Designing a minibinder against a PqqD family protein

The target is a small PqqD family protein from an uncultured Sphingomonas species. The binding site spans a group of its strands and the helices beside them, and the binder is a 94-residue miniprotein.

Target sequence: MRISEDTLFARATSLLEAEVDDELVALDVKLGKCFGFNPVATSTWKLLAQTRSFAELRRELMEEYEVNAERCTEELAALLHELVETGLAEQVEAAADAR

Starting binder: MKVREFRPGISQLSKDLLKLLIEIIELIKNGLSPEEIVEKIKKLFKSPRERKLFALLIVKAAREYIKLESDPSEEEIEAVEEKAEAILEELSEQ

Modelled complex:
Amino acid sequence: MRISEDTLFARATSLLEAEVDDELVALDVKLGKCFGFNPVATSTWKLLAQTRSFAELRRELMEEYEVNAERCTEELAALLHELVETGLAEQVEAAADAR
Amino acid sequence: MKVREFRPGISQLSKDLLKLLIEIIELIKNGLSPEEIVEKIKKLFKSPRERKLFALLIVKAAREYIKLESDPSEEEIEAVEEKAEAILEELSEQ
């Protein structure tokens, strides 16, 4: 999956969520899937309550965590790939490049 | 504070968790008391954190599951939700 600065991501809707401390569980009752999120993934999930670009997500995470841009880019891209592959998020068309 | 390890991760949890959640909601619907359900949850999960998390899932899922399985009145849904909230309250007093 190729991610640019302007790539938009939207999280799946209709999931049930529960959080204790700073870790979240998300459940899709219809599909029978259940996922656990560690603290940083939980932060990212919460930011995706609205459709956001990769650049927006990185900016917000760097304000929340002590991490440089290169590391954040690498780890965030890996997380977003996993969210898309598991069906928890989808890549939304951003301009003409979303094909 | 921004001083935390930056290692985002997710994991897929067992389908047994969903089956257990559905079973508990059915027991609530069929009349088991909050106290009886709390005891079952305590046998299923050793950690207070896991118990609270599971109770939160019951609260969140009860309305949606009941609608999927039947065409219940709002009164029936609210009765199950009230029991689910009592279960959560008891398990949150850890």

All structures and binding effects here are computed, not measured, and could be mistaken. Each step mutates the binder and compares the result with the best design so far.

Problem: Binder Pro8 rests on target Val40, Glu75 and Leu79. Binder Leu13 touches target Val25, Cys34, Phe35 and Gly36. Does P8N+L13I raise predicted binding?

Solution: It doesn't; it lowers it. The variant has no reliable pose, so contacts cannot show which mutation is responsible.

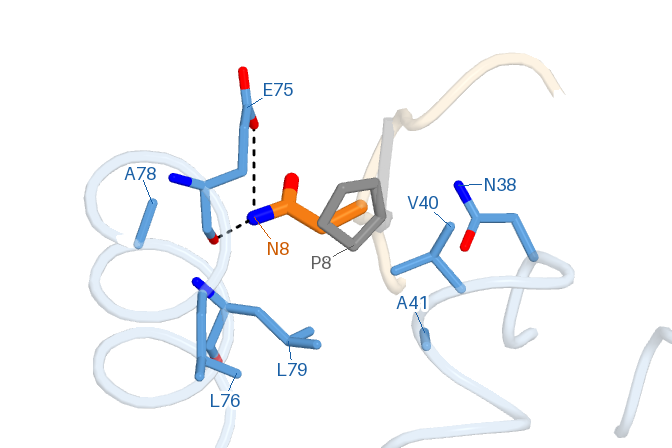
P8N near target Val40, Glu75 and Leu79, with the old side chain gray, the new one orange and the target blue. Here and below, any dashes link polar atoms that lie close in one sampled model; the text counts only contacts that most of the models share.

Problem: Binder Arg4 forms a salt bridge with target Asp22. What does R4F+P8N do to the modelled strength of the complex?

Solution: Weakens it, again leaving the pose uncertain. Phenylalanine cannot make that salt bridge, though suspicion also falls on P8N, common to both steps.

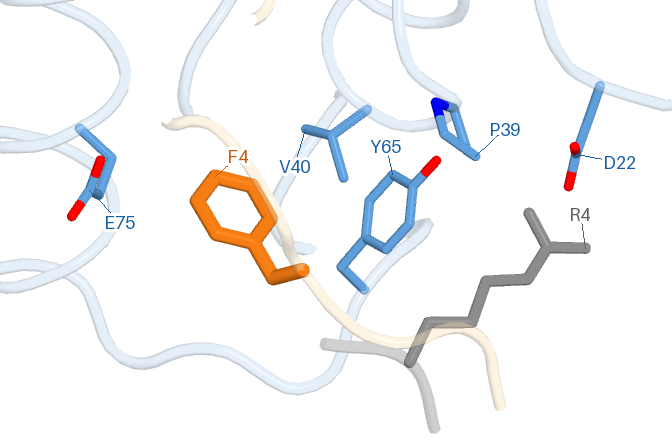
R4F laid onto the earlier pose, near target Asp22, Pro39 and Tyr65.

Problem: Binder Leu13 pairs its backbone with target Cys34, which binder Leu17 only grazes. Does L13I+L17V improve predicted recognition of the target?

Solution: Yes, and both mutations carry forward. Ile13 keeps the backbone pairing, Val17 makes no steady contact, and binder Phe54 and Leu57 gain target Val25 and Leu16, respectively. The helices may be settling better against the target's strands.

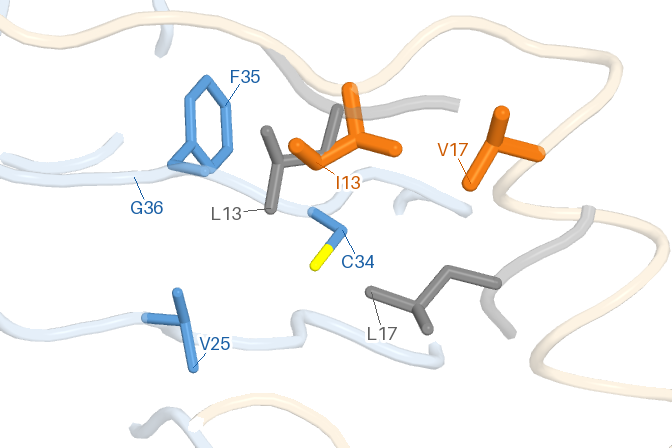
L13I+L17V beside target Val25, Cys34 and Phe35.

Problem: Binder Ser11 pairs its backbone with target Gly36, while binder Leu56 brushes target Ala18, Glu19 and Val20. Is S11P+L56Y predicted to raise binding?

Solution: No, it lowers it sharply, and no dependable pose emerges. Proline lacks a backbone NH and probably disrupts the strand pairing, though the bulky tyrosine could contribute.

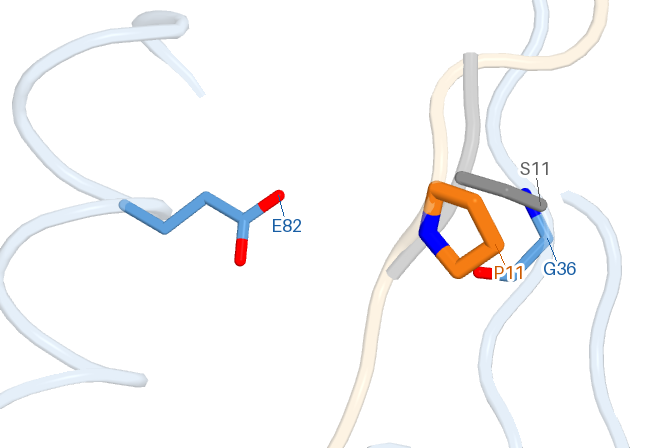
S11P near target Gly36 and Glu82.

Problem: Binder Met1 lies against target Tyr65 and Glu66, and binder Phe54 against target Val25. What does M1A+F54Q do to the computed strength of the complex?

Solution: Weakens it greatly. The binder's placement is uncertain, but both mutations remove hydrophobic surface, a plausible cost.

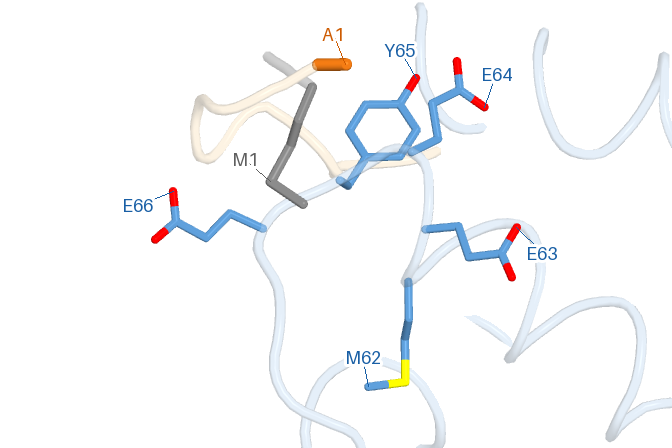
M1A laid onto the earlier pose, near target Tyr65 and Glu66.

Problem: Binder Ser11 pairs with target Gly36, and binder Gln12 leans on target Phe35. Does S11L+Q12W improve modelled recognition?

Solution: No, recognition is far worse, with no trustworthy pose. Larger side chains at adjacent positions may crowd the pairing strand.

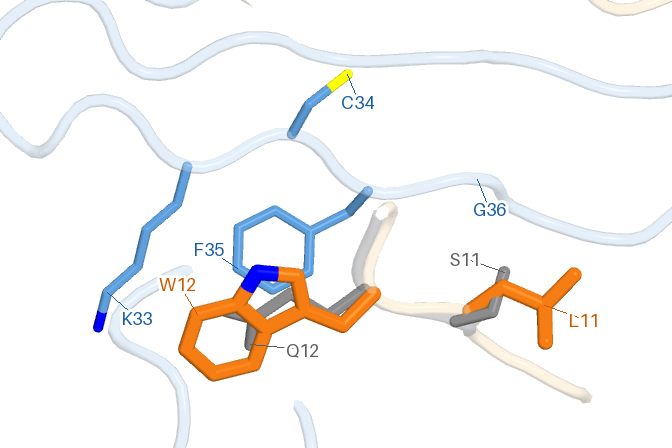
S11L+Q12W beside target Cys34, Phe35 and Gly36.

Problem: Binder Phe6 fills a pocket of target Val40, Leu61, Tyr65, Val67, Cys72 and Glu75. Binder Ile10 touches target Phe37, Glu82 and Leu83. Does F6Y+I10V raise predicted binding?

Solution: It lowers it. Tyr6 only skims target Asn38 and Val40, perhaps because its hydroxyl suits the largely hydrophobic pocket poorly. The shorter Val10 touches target Phe35 and Phe37 but loses Glu82 and Leu83.

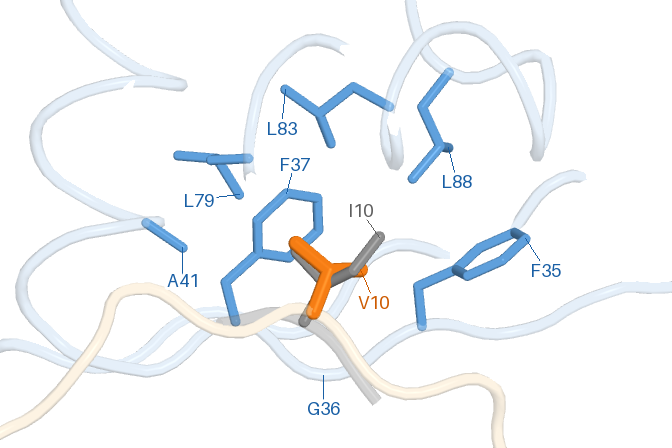
I10V among target Phe35, Phe37 and Leu83.

Problem: Binder Ser11 contributes backbone pairing, and binder Leu53 touches target Glu19, Val20, Glu23 and Val25. What does S11V+L53K do to the modelled complex?

Solution: Strengthens it, so both mutations stay. Val11, a good strand former, keeps the pairing and adds packing on target Gly36. Lys53 lies along target Val20, Leu24 and Val25 and forms a salt bridge with Glu23. Lysine's hydrocarbon stem and charged tip seem suited to this greasy patch with an acidic rim, though either mutation could explain the gain.

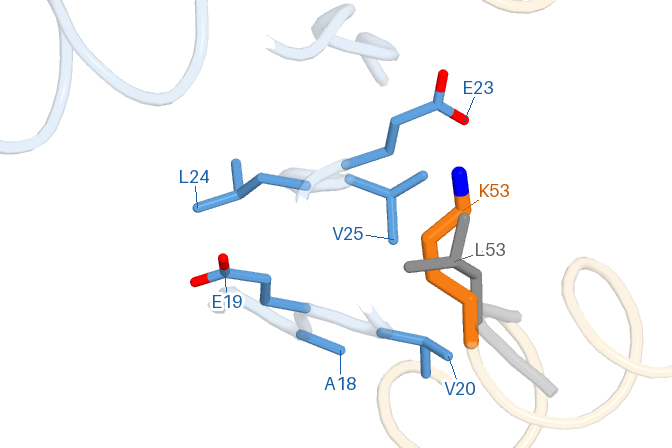
L53K near target Val20, Glu23 and Val25.

Problem: Binder Phe6 occupies its pocket, and binder Leu56 touches target Ala18. Does F6Q+L56G improve predicted recognition?

Solution: No, it worsens greatly. Gln6 hardly touches the target and Gly56 has no steady contact. A new salt bridge from binder Arg4 to target Glu75 evidently cannot compensate. Losing the buried ring is a likely cause, and glycine may also loosen the helix.

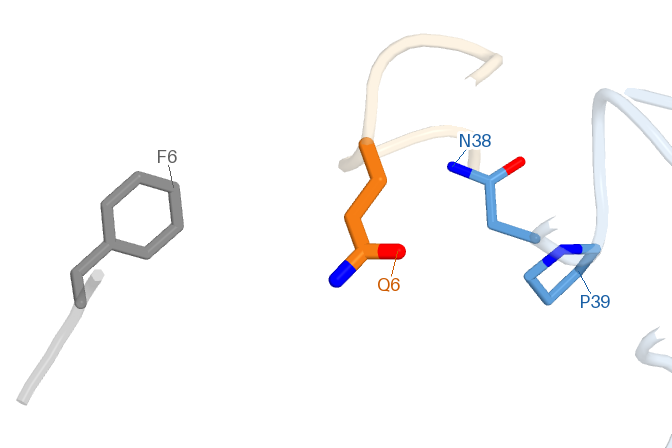
F6Q near target Asn38 and Pro39, with the old binder laid onto the new pose.

Problem: Binder Pro8 sits on target Val40, Glu75 and Leu79, and binder Lys53 bridges to target Glu23. Is P8N+K53L expected to raise binding?

Solution: No, it lowers it steeply. Asn8 keeps those neighbors and hydrogen-bonds to the backbone of target Glu75, but Leu53 gives up the salt bridge. That loss and the loss of proline's rigidity may both matter.

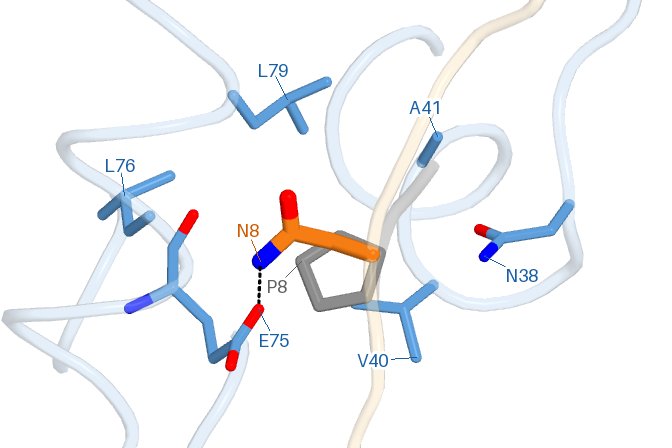
P8N near target Val40, Glu75 and Leu79.

Problem: Binder Lys60 hydrogen-bonds to the backbone of target Glu17, and binder Glu64 touches target Leu16. What does K60H+E64Q do to the computed strength of the complex?

Solution: Weakens it greatly. Both contacts survive and His60 adds target Ala18, so the contacts don't explain the drop.

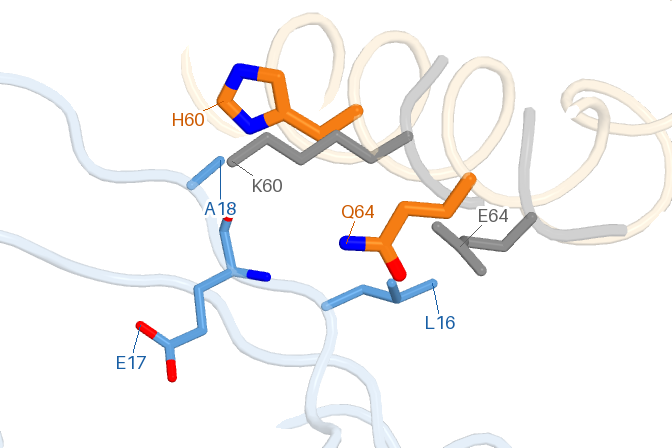
K60H+E64Q beside target Leu16, Glu17 and Ala18.

Problem: Binder Arg4 bridges to target Asp22 and touches Pro39 and Tyr65, while binder Val11 rests on target Gly36. Does R4W+V11S improve modelled recognition?

Solution: No; recognition is about the same, and the variant is set aside. Trp4 enters the pocket, while binder Phe6 loses target Val40, Leu61 and Tyr65. One ring appears simply to replace another. Ser11 keeps only the backbone pairing.

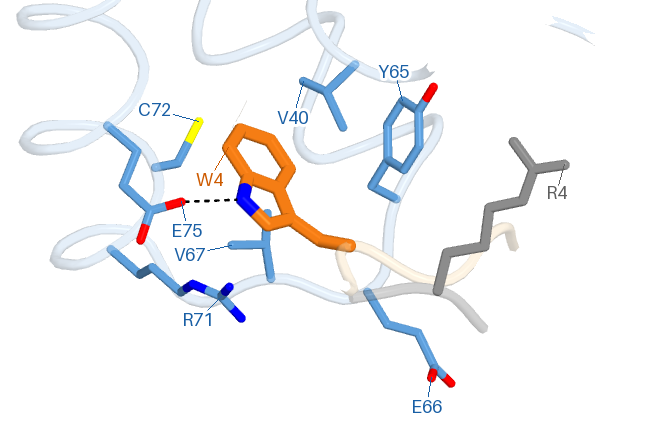
R4W among target Val40, Tyr65, Val67 and Cys72.

Problem: Binder Pro8 touches target Val40, Glu75 and Leu79, and binder Val11 pairs with target Gly36. Does P8N+V11L raise predicted binding?

Solution: It lowers it sharply. Asn8 loses target Val40, binder Gly9 loses a hydrogen bond to target Asn38, and Leu11 pairs without packing. The loop may need proline to hold its shape, although P8N is never tested alone.

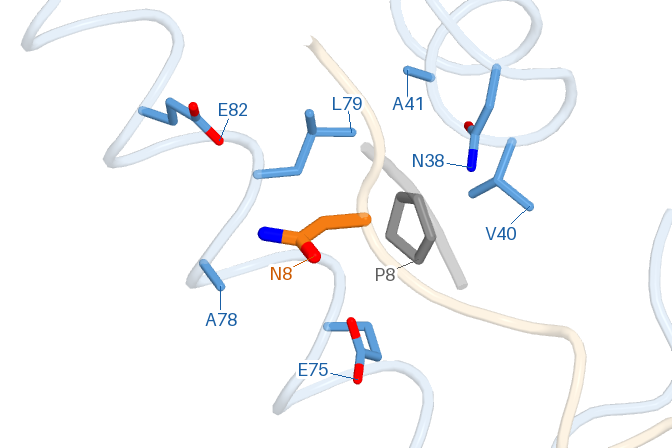
P8N near target Asn38, Val40 and Leu79.

Problem: Binder Val11 lies on target Gly36, and binder Phe54 on target Val25. What does V11K+F54I do to the modelled complex?

Solution: Weakens it severely. Lys11 retains only the backbone pairing, and Ile54 makes no steady contact. Serine at position 11 was tolerated without packing, so the cost may lie in lysine's length or charge, or in losing the Phe54 ring.

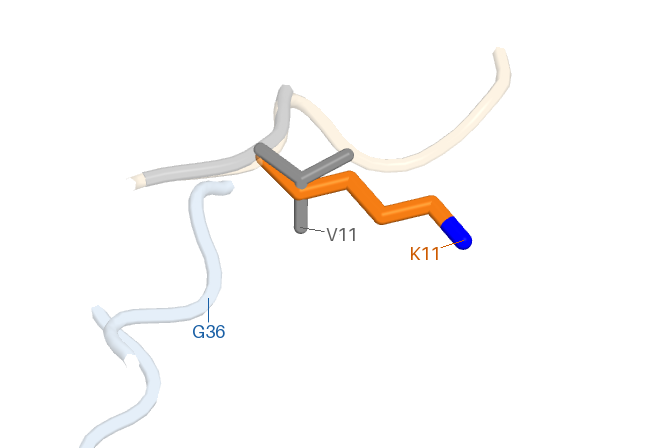
V11K beside target Gly36.

Problem: Binder Lys52 touches target Val20, while binder Tyr65 has no steady target contact. Does K52L+Y65T improve predicted recognition?

Solution: Yes, and both mutations are kept. Leu52 offers target Val20 a fully hydrophobic partner, which may help, and binder Lys60 gains target Leu16. Thr65 has no steady contact either, so any effect it has is probably indirect.

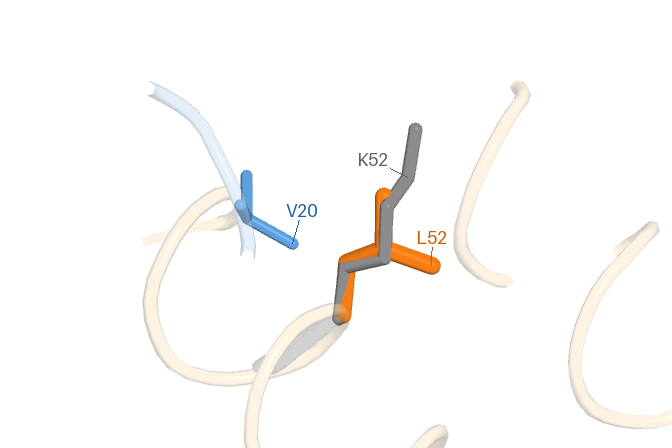
K52L against target Val20.

Problem: Binder Glu64 touches target Leu16, and binder Ser70 makes no steady contact. Is E64H+S70Y predicted to raise binding?

Solution: No, it lowers it. Neither new residue holds a target contact. Binder Leu18 shifts toward target Leu27 and Val29, while binder Phe54 loses target Val25, suggesting a less favorable seating of the helices.

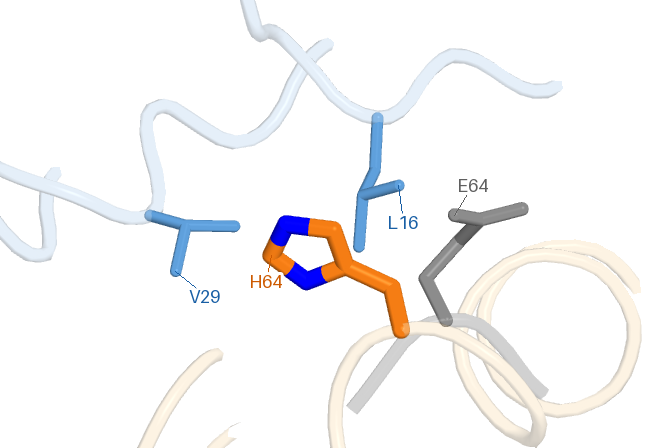
E64H near target Leu16 and Val29.

The best design overall carries S11V+L13I+L17V+K52L+L53K+Y65T. It is predicted to bind far better than the start, with a confidently modelled interface.

Final binder: MKVREFRPGIVQISKDVLKLLIEIIELIKNGLSPEEIVEKIKKLFKSPRERLKFALLIVKAARETIKLESDPSEEEIEAVEEKAEAILEELSEQ

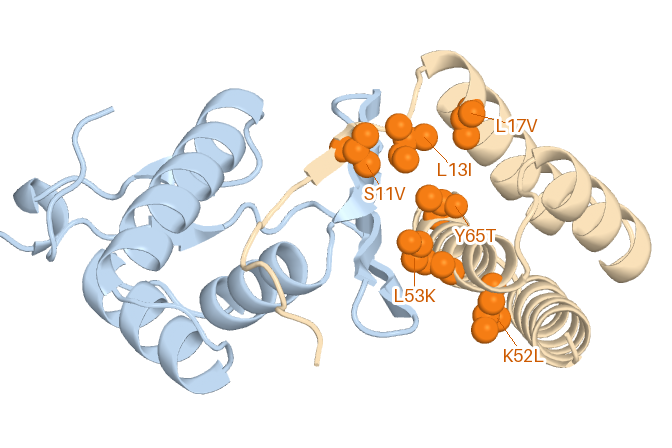
The final complex, with the target pale blue, the binder pale orange and the changed side chains as orange spheres.

What does this target want? Because mutations came in pairs, individual preferences remain inferences. The predictions favor an aromatic ring, here binder Phe6, in the pocket around target Val40, Leu61 and Tyr65, followed by Pro8 against target Leu79 and Ile10 against target Phe37 and Leu83. Binder Gly9, Val11 and Ile13 pair their backbones with target Asn38, Gly36 and Cys34, and position 11 does best with a compact side chain.

On the binder's third helix, the predictions favor hydrophobic Leu52, Phe54 and Leu57 over the patch formed by target Leu16, Val20 and Val25. Positive Arg49 and Lys53 meet target Asp21 and Glu23 at its rim, and Lys60 and Glu64 are best left in place. Changes to avoid, judging by the variants that contain them, are tyrosine or glutamine at binder position 6, asparagine at 8, proline or long side chains at 11, and loss of the ring at 54.